# Nanobody design against proteasome assembly chaperone 3

The target is proteasome assembly chaperone 3 from the green algal order Sphaeropleales, possibly just one domain of the protein. The site combines a stretch of β-strand with neighbouring helices, and the binder is a 119-residue nanobody.

Target sequence: MSTASSSIPAGFPVAVKSVAVDIDGLATDIIINTYLDAIVLIASQLGTMGTIIQAKQDATFEGKTTFSTSVLVGKRDEPLLTVAARQLVEHANSKGITKPLLCCLAFKEHTLETVKQLLAVVKEQQLL

Starting nanobody: QVQLVESGGGLVQAGGSLRLSCAASGSNADIFITGWYRQAPGKQRELVAAITSRGKPSYADSVKGRFTISRDNAKNTVYLQMNSLKPGDTAVYYCNLDEPRGPKNRWYWGQGTQVTVSS

Modelled complex:
Amino acid sequence: MSTASSSIPAGFPVAVKSVAVDIDGLATDIIINTYLDAIVLIASQLGTMGTIIQAKQDATFEGKTTFSTSVLVGKRDEPLLTVAARQLVEHANSKGITKPLLCCLAFKEHTLETVKQLLAVVKEQQLL
Amino acid sequence: QVQLVESGGGLVQAGGSLRLSCAASGSNADIFITGWYRQAPGKQRELVAAITSRGKPSYADSVKGRFTISRDNAKNTVYLQMNSLKPGDTAVYYCNLDEPRGPKNRWYWGQGTQVTVSS
């Protein structure tokens, strides 16, 4: 269980983490802004917001945790971005984080290798 | 509710082929199965192949040219044809189902099917 963020007013980030890395040979900024009630993850190669996907844990029933995604901005049938958001929220949940995750993803190419490299950076740099 | 059934796993010699199936039942909506993952003992689960609702495939580099993902919308089934199998492909293979619910997609995991490739 986490008690983080309880002393910080809504609208201010509790924590900010950022890295600049190369993914698929392209400069990529990854920014994690943690707020009281949500986490915003930005991964951008294009200097734009790209596709915005909310990923969150649904209610746990009989010990079974389920998750869902919602595309807020951008194409709704983009499985590789949805896969990225799913794996990010599942990873966060494995660390005890139950806040919704807002993923702002802007990559030049959407490939399985892009998703793998993003996840590797998030895990190796302990951003979530 | 929605149920996923993976099938087609088994024991095969290196160089052989297997065809995995993932069938979804228990929903009256277009069930959209997004892809196949695998997990070898002591390893993290990794994405192997994904497919869009319109049938566009994507593959991990480790399986390109050997694996083919496809979808039969009439049967709500996604297939993974695995050719030129190597011992390194030994893993439990899981399908992942995406269920549209208005603006949301909820996803589910299957139980997995064991693939063992012997040399």
């Amino acid at each position: 269980m986490s008690t983080a963020s309880s002393s910080i007013p809504a609208g201010f980030p509790v924590a900010v983490k950022s890295v600049a890395v190369d993914i698929d040979g392209l400069a990529t900024d990854i920014i994690i802004n943690t707020y009281l009630d949500a986490i915003v993850l930005i991964a951008s190669q294009l200097g734009t917001m790209g596709t915005i996907i909310q990923a969150k844990q649904d209610a746990t029933f009989e010990g079974k945790t389920t998750f869902s995604t919602s595309v807020l901005v951008g194409k709704r049938d983009e499985p590789l971005l949805t896969v990225a958001a799913r794996q990010l929220v599942e990873h966060a949940n494995s660390k005890g984080i139950t806040k919704p995750l807002l993923c702002c993803l802007a990559f030049k190419e959407h490939t399985l290798e892009t998703v793998k490299q993003l996840l590797a950076v998030v895990k190796e740099q302990q951003l979530l | 509710q929605v149920q996923l059934v993976e099938s087609g796993g088994g024991l095969v010699q290196a160089g052989g082929s297997l065809r995995l199936s993932c069938a979804a039942s228990g929903s009256n909506a277009d069930i959209f199965i997004t892809g196949w993952y695998r997990q070898a003992p002591g390893k993290q689960r990794e994405l192997v192949a994904a497919i869009t609702s319109r049938g566009k495939p994507s593959y991990a580099d480790s399986v390109k040219g050997r694996f083919t993902i496809s979808r039969d919308n009439a049967k709500n089934t996604v297939y993974l044809q695995m050719n030129s199998l190597k011992p390194g492909d030994t893993a439990v293979y899981y399908c992942n189902l995406d269920e549209p619910r208005g603006p949301k997609n909820r996803w589910y995991w299957g139980q997995g099917t064991q693939v063992t490739v012997s040399s």

All structures and binding effects here are computed, and only experiments could confirm them. Residues are numbered sequentially along each chain, not by an antibody scheme. Each trial mutates the template, the best design so far, which is initially the starting nanobody.

## 1. A50G/S53L/N96E/K104R

In CDR2, A50 grazes target L80 and S53 hydrogen-bonds to target D77. In CDR3, N96 hydrogen-bonds to target R86, and K104 lies near the like-charged target K56.

A50G/S53L/N96E/K104R is predicted to impair binding, so the template stays. The mutant cannot be placed reliably on the target. Leucine cannot make serine's hydrogen bond and arginine keeps the positive charge, but no single cause can be identified.

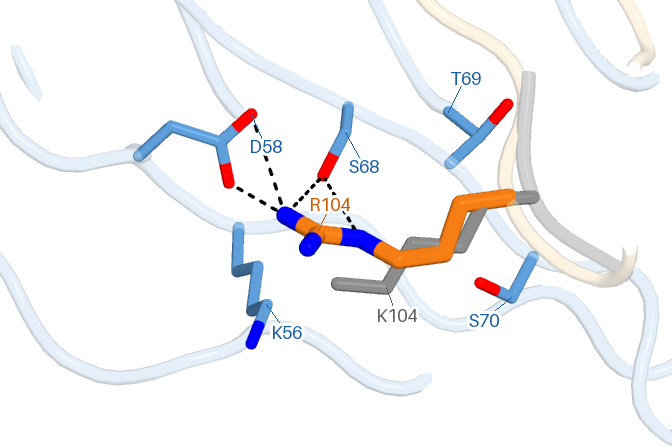
K104R near target K56, D58 and S68–S70, with the old side chain gray, the new one orange and target residues blue. Dashes in these pictures mark polar contacts in a single prediction; the text goes by what most predictions agree on, which may be fewer bonds.

## 2. I33L/P103G/R106Y

CDR1 residue I33 has no consistent contact, P103 skims target T69–V71 and R76, and R106 forms a salt bridge with target D58.

Scoring I33L/P103G/R106Y suggests better predicted binding, and this becomes the template. L33 reaches target P79, Y106 rests against target D58 and S68, and G103 only brushes target S70. Binder K104 takes over the salt bridge, while W107 gains a backbone hydrogen bond to target T66. Added packing with the charge pairing preserved may explain the gain.

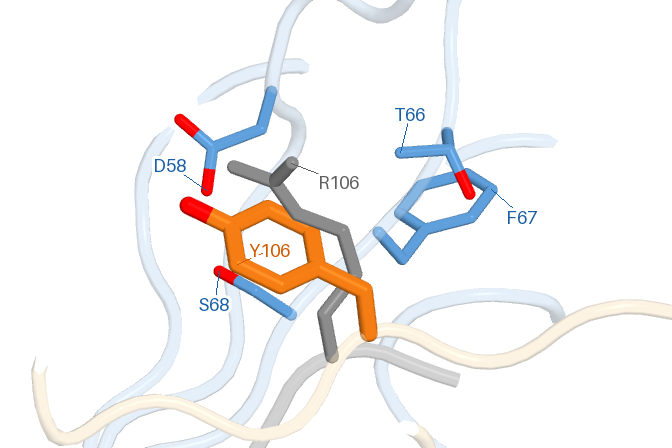
R106Y beside target D58 and T66–S68.

## 3. Y59A/K104T/W107R

Y59 grazes target L112, and K104 pairs with target D58 near K56 and S68. W107 lies across target F67–T69, R86, V89 and E90, hydrogen-bonding to T66 and E90.

With Y59A/K104T/W107R in place, the modelled binder appears to fall far short of the template, which is kept. No credible binding mode emerges. One plausible cause is trading a broad aromatic surface for a positive charge beside target R86.

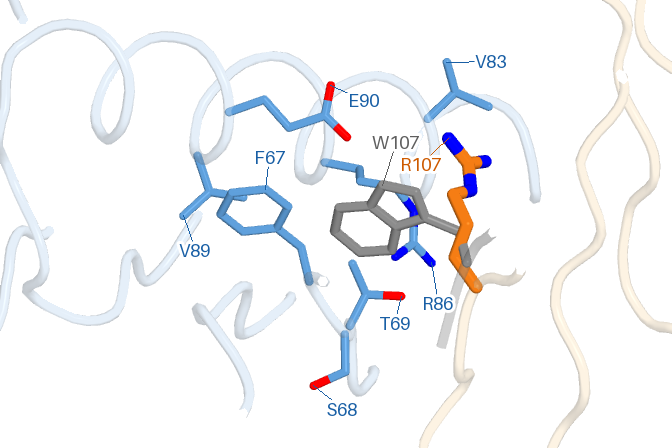
W107R among target F67–T69, V83, R86, V89 and E90.

## 4. D98E/K104E/W107F

D98 forms a salt bridge with target R86, K104 forms one with target D58, and W107 spans the strand and the adjacent helix.

If the binder undergoes D98E/K104E/W107F, its complex is predicted to form less readily, so the template stands. E98 leaves target R86 and only skims T69 and T82. E104 pairs with target K56 but sits near the like-charged target D58. F107 makes a main-chain hydrogen bond with target F67 and covers S68, T69 and R86, yet loses V89 and E90. With opposite charges close together on the target, reversing the charge at 104 may simply exchange one repulsion for another.

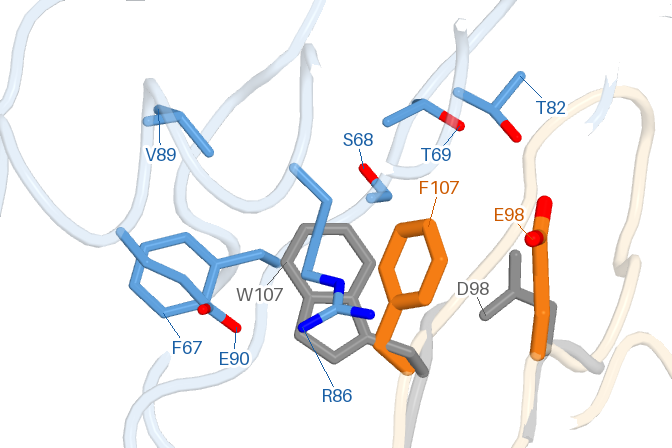
W107F and D98E with target F67–T69, T82, R86, V89 and E90.

## 5. D98E/K104T/W107Y

The same positions change again: D98 at target R86, K104 between target K56 and D58, and W107 across strand and helix.

D98E/K104T/W107Y is predicted to improve binding and is carried forward. E98 hydrogen-bonds to target T82, and T104 to target S70. Y107 lies against target T69 and R86 and hydrogen-bonds to T69, although binder S58 loses contact with target L80. Since trial 4 also carries D98E, the difference between them lies at 104, 107 or both. Neutral threonine avoids charge repulsion, and tyrosine adds a hydroxyl that phenylalanine lacks.

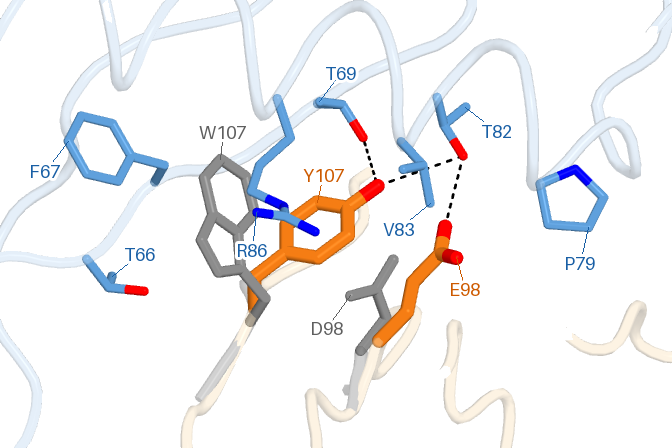
W107Y and D98E with target T66, F67, T69, P79, T82, V83 and R86.

## 6. F32L

F32, in CDR1, makes only glancing contact with target D77.

Scoring F32L suggests much better predicted binding, and the template takes it on. L32 itself merely brushes target P79, but its neighbour L33 now also meets target L80. Removing the bulky ring may let CDR1 settle against this hydrophobic patch. The gain belongs to this one mutation, though such small contact changes hardly explain its size.

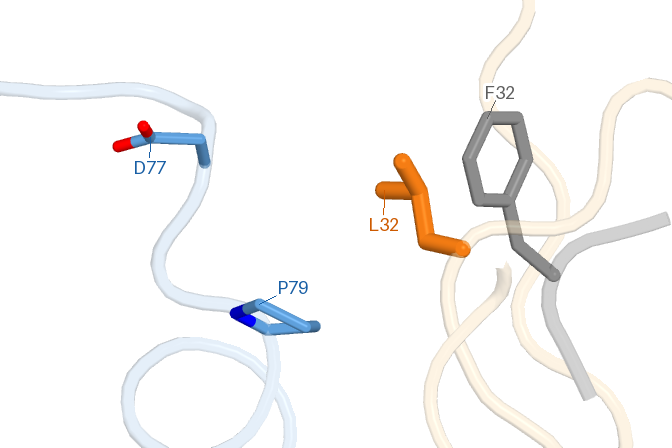
F32L near target D77 and P79.

## 7. L33E/A50P/Y59M/T104S

L33 sits against target P79 and L80, A50 grazes target L80 and L112, Y59 grazes target L112, and T104 hydrogen-bonds to target S70.

With L33E/A50P/Y59M/T104S in place, the modelled binder appears to underperform the template badly, and the mutations are dropped. P50 presses closer to both leucines, while M59 and S104 keep their predecessors' contacts. E33, however, loses its hold, and framework residues E46 and D61 lose contacts with target K116 and E113. A carboxylate likely suits the nonpolar patch poorly, and proline may distort the binder's strand.

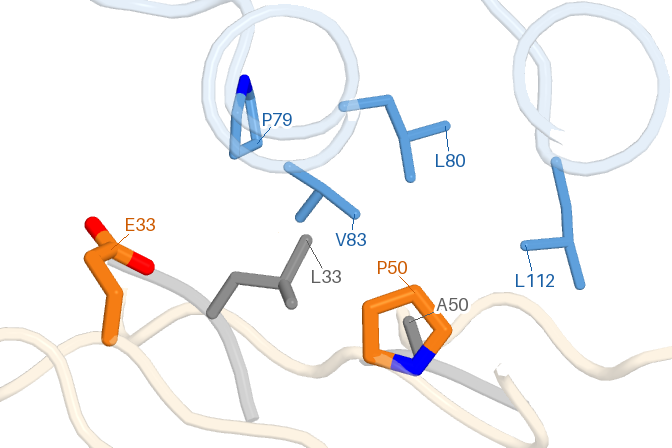
L33E and A50P with target P79, L80, V83 and L112.

## 8. R54K/S58D/P100N/Y106H

R54 and P100 have no lasting contacts. Binder S58 rests against target L112, and Y106 against target S68.

If the binder undergoes R54K/S58D/P100N/Y106H, its complex is expected to form more readily, making this the template. Binder D58 contacts target T111 and L112 and hydrogen-bonds to the L112 backbone. K54 and N100 stay off the target, H106 touches S68 only lightly, and binder N105 settles against target T69. Aspartate is well suited to accepting a backbone hydrogen bond and is a likely contributor, although it is not tested alone.

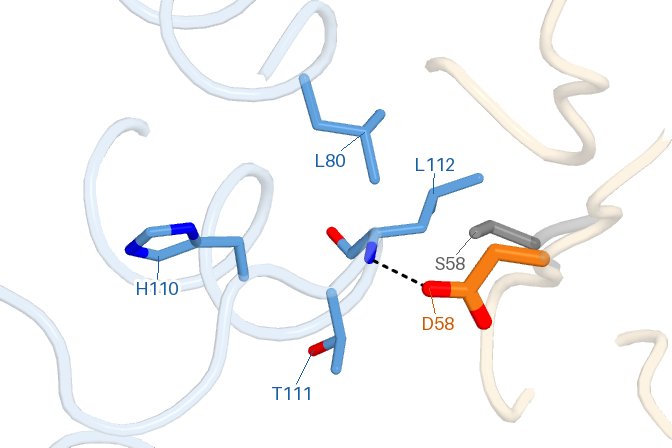
S58D beside target L80 and H110–L112.

## 9. D58I/Y59G/E98N

Binder D58 holds the target L112 backbone, Y59 skims target L112 and E113, and E98 hydrogen-bonds to target T82.

D58I/Y59G/E98N is predicted to impair binding severely, leaving the template unchanged. I58 contacts target L80 and L112 but cannot supply the hydrogen bond, and G59 only brushes L112. The shorter N98 just reaches target T82, which bonds to Y107 instead. Binder L33 loses target L80, and E46 and L47 lose their bonds to target K116. Hydrophobic contact at 58 seems not to offset these losses.

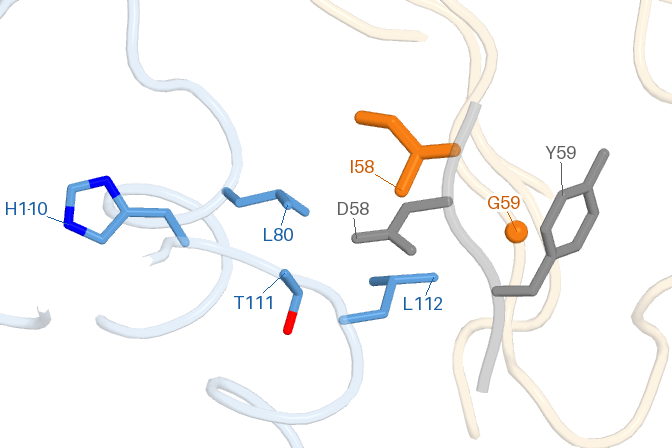
D58I and Y59G with target L80 and H110–L112.

## 10. L32I/T52R/Y107R

L32 and T52 both graze target P79. Y107 covers target S68, T69 and R86, hydrogen-bonding to T69 and the T82 backbone.

Scoring L32I/T52R/Y107R suggests far poorer predicted binding, so the template is retained. The position of the binder becomes uncertain. As in trial 3, arginine at 107 may be repelled by target R86, though a bulky R52 could also crowd target P79.

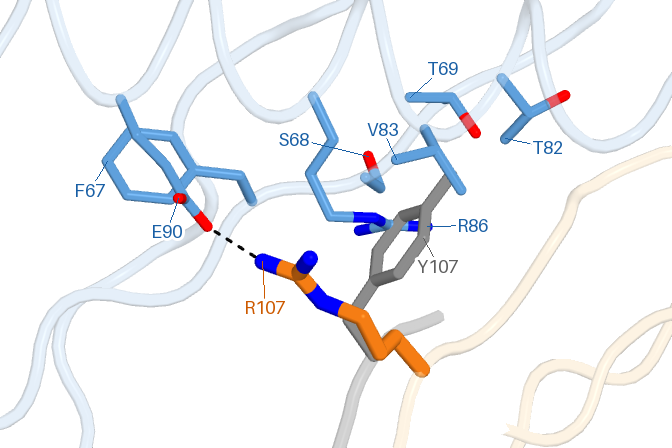
Y107R among target F67–T69, T82, V83, R86 and E90.

## 11. L32T/D58E/Y59T/N96H

L32, Y59 and N96 lightly touch target P79, L112/E113 and R86 respectively, while binder D58 bonds to the target L112 backbone.

With L32T/D58E/Y59T/N96H in place, the modelled binder appears to trail the template and is set aside. T32, T59 and H96 remain peripheral. E58 meets target L80 and L112 without the hydrogen bond, and binder L47 and A60 lose target K116, despite a new salt bridge between binder K54 and target D77. Glutamate keeps the charge, so side-chain length may be what matters at 58.

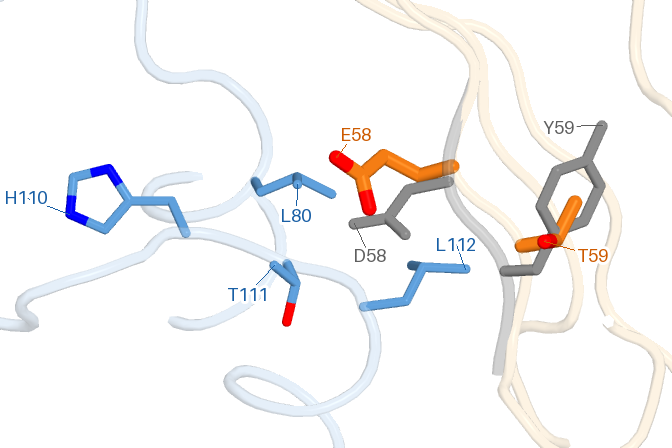
D58E and Y59T with target L80 and H110–L112.

## 12. L33I/T52S/E98D/Y107F

L33 covers target P79, L80 and V83, and T52 grazes P79. E98 hydrogen-bonds to target T82, and Y107 to target T69 and the T82 backbone.

If the binder undergoes L33I/T52S/E98D/Y107F, its complex is predicted to form much less readily, and the template holds. I33 and S52 keep the same partners, and binder N96 gains a hydrogen bond to target R86. F107 touches target F67–T69, T82 and R86, but neither it nor D98 keeps the hydrogen bonds. This suggests that ring packing cannot replace those polar links.

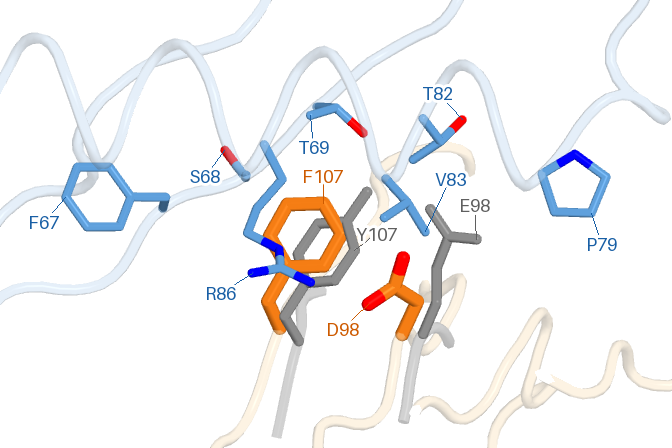
Y107F and E98D with target F67–T69, P79, T82, V83 and R86.

## 13. Y59F/G103L/H106I/Y107G

Y59 skims target L112 and E113, G103 skims target T69 and S70, and H106 skims target S68. Y107 bridges target T69 and R86.

Y59F/G103L/H106I/Y107G is expected to weaken binding greatly and is not kept. F59, L103 and I106 make only light contacts, and G107 offers just a main-chain hydrogen bond to target F67. Binder N105 loses a hydrogen bond to target T69, and binder Y37 switches from target R86 to Q87. Removing the ring likely leaves the space between strand and helix underfilled.

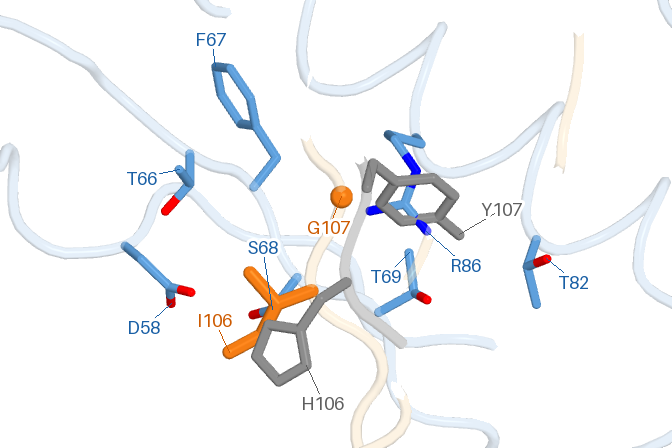
Y107G and H106I with target D58, T66–T69, T82 and R86.

## 14. Y59F/G103A/Y107S

Y59 and G103 lie lightly against target L112/E113 and T69/S70 respectively, and Y107 links the target's strand to its helix.

Scoring Y59F/G103A/Y107S suggests poorer predicted binding, so the template remains. F59 changes little, A103 adds a backbone hydrogen bond to target S70, and S107 contacts only target R86. Binder E98 turns from target T82 to pair with R86, which binder Y37 releases. Serine has a hydroxyl, but presumably lacks the reach to use it as tyrosine does.

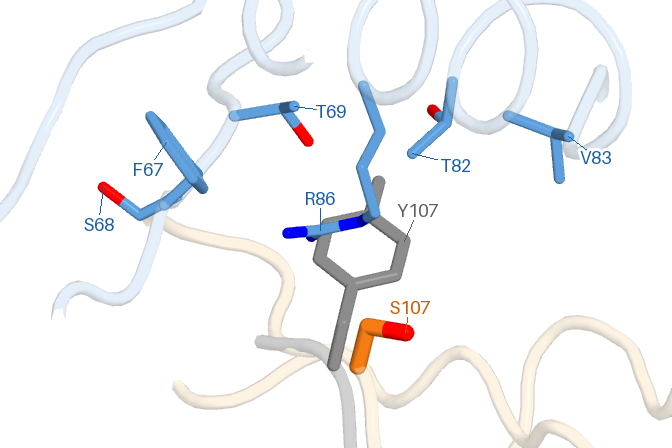
Y107S among target F67–T69, T82, V83 and R86.

## 15. D58E/T104S/N105Q

Binder D58 bonds to the target L112 backbone, and T104 now only brushes target S68–S70. N105 lies against target T69, forming main-chain and additional hydrogen bonding with it.

With D58E/T104S/N105Q in place, the modelled binder appears to do far worse than the template, which stays. No dependable arrangement of the complex is found. Each substitution is conservative, but lengthening both 58 and 105 may upset short-range hydrogen bonds on separate parts of the site.

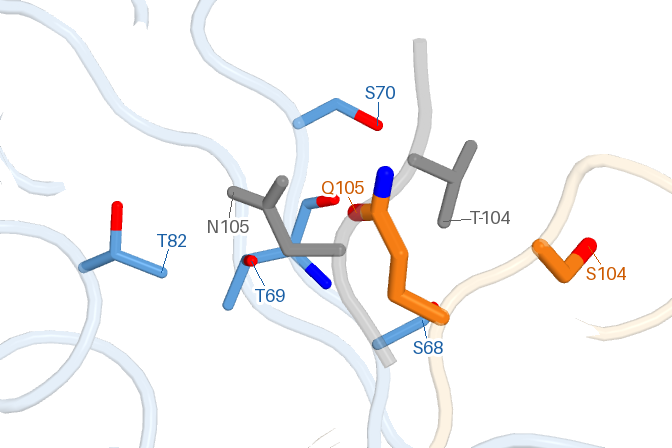
N105Q and T104S with target S68–S70 and T82.

## 16. Y59K/E98W/Y107E

Y59 grazes target L112 and E113, while E98 and Y107 both hydrogen-bond to target T82, with Y107 also holding T69.

If the binder undergoes Y59K/E98W/Y107E, its complex is expected to form less readily, so these mutations are discarded. W98 spreads over target F67, T69, T82 and R86. E107 pairs with target R86 and bonds to the F67 backbone, while K59 stays marginal. Framework residues Y37, Q44 and E46 lose contacts with target R86, K123 and K116, suggesting that local gains come at the expense of the wider fit.

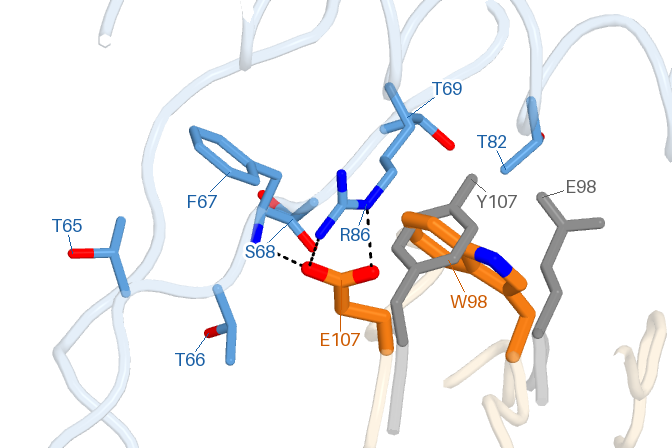
Y107E and E98W with target T65–T69, T82 and R86.

## 17. Y59M/T104Y/Y107Q

Y59 brushes target L112 and E113, T104 brushes target S68–S70, and Y107 sits against target S68, T69 and R86.

Y59M/T104Y/Y107Q is predicted to impair binding sharply and is not adopted. Y104 contacts target K56, S68 and S70, and M59 stays marginal. Q107 retains only target R86, while binder L33, Y37 and Q44 lose contacts with target L80, R86 and K123. A ring at 104 apparently does not compensate for losing the one at 107.

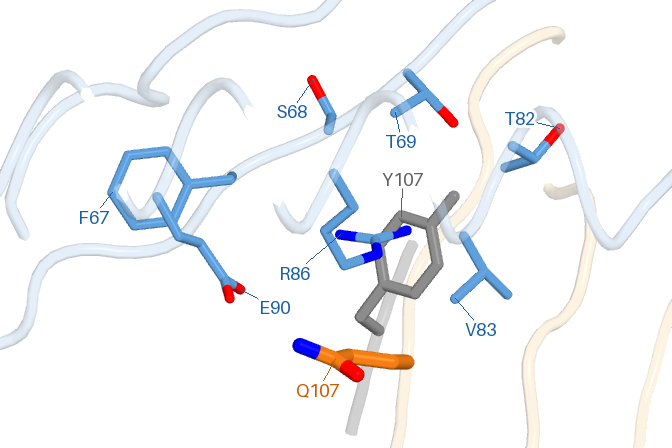
Y107Q among target F67–T69, T82, V83, R86 and E90.

## The resulting design

The best design is the template from trial 8, carrying F32L/I33L/R54K/S58D/D98E/P100N/P103G/K104T/R106H/W107Y. It is predicted to bind far better than the starting nanobody, with a confidently modelled interface.

Final sequence: QVQLVESGGGLVQAGGSLRLSCAASGSNADILLTGWYRQAPGKQRELVAAITSKGKPDYADSVKGRFTISRDNAKNTVYLQMNSLKPGDTAVYYCNLEENRGGTNHYYWGQGTQVTVSS

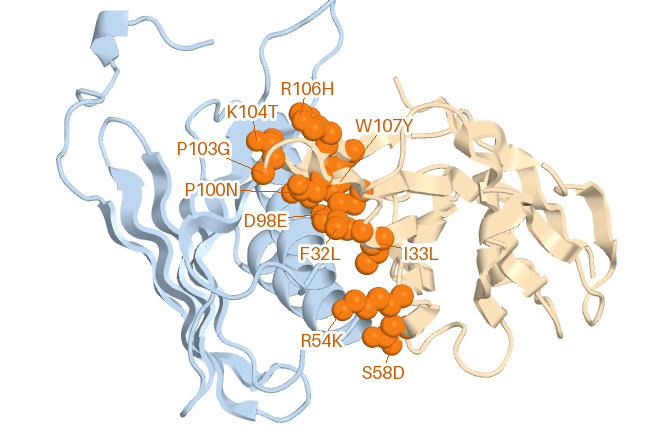
The final complex, with the target pale blue, the binder pale orange and side chains that differ from the start as orange spheres.

## What this target wants

Between the target's strand and helix, the predictions favor tyrosine at binder position 107, combining ring contact at S68, T69 and R86 with hydrogen bonds to T69 and the T82 backbone. Nearby in CDR3, they favor E98 reaching target T82, N105 pairing with target T69, and a small neutral threonine at 104.

The target's P79/L80/V83 patch appears to want a hydrophobic residue such as L33, with leucine preferred to phenylalanine at 32. The target L112 backbone suits the short carboxylate of binder D58.

The framework carries much of the remaining modelled interface. Binder Y37, Q44 and R45 meet target R86, K123 and E90 respectively, while binder E46, L47, A60 and D61 engage target L112, E113 and K116.

The predictions disfavor arginine, small residues or loss of the ring or hydroxyl at 107, a negative charge at 33, and longer or nonpolar side chains at 58. Every design that replaces Y59 also fares worse, despite its light contact. Only F32L is tested alone, so the other preferences are inferred from combinations.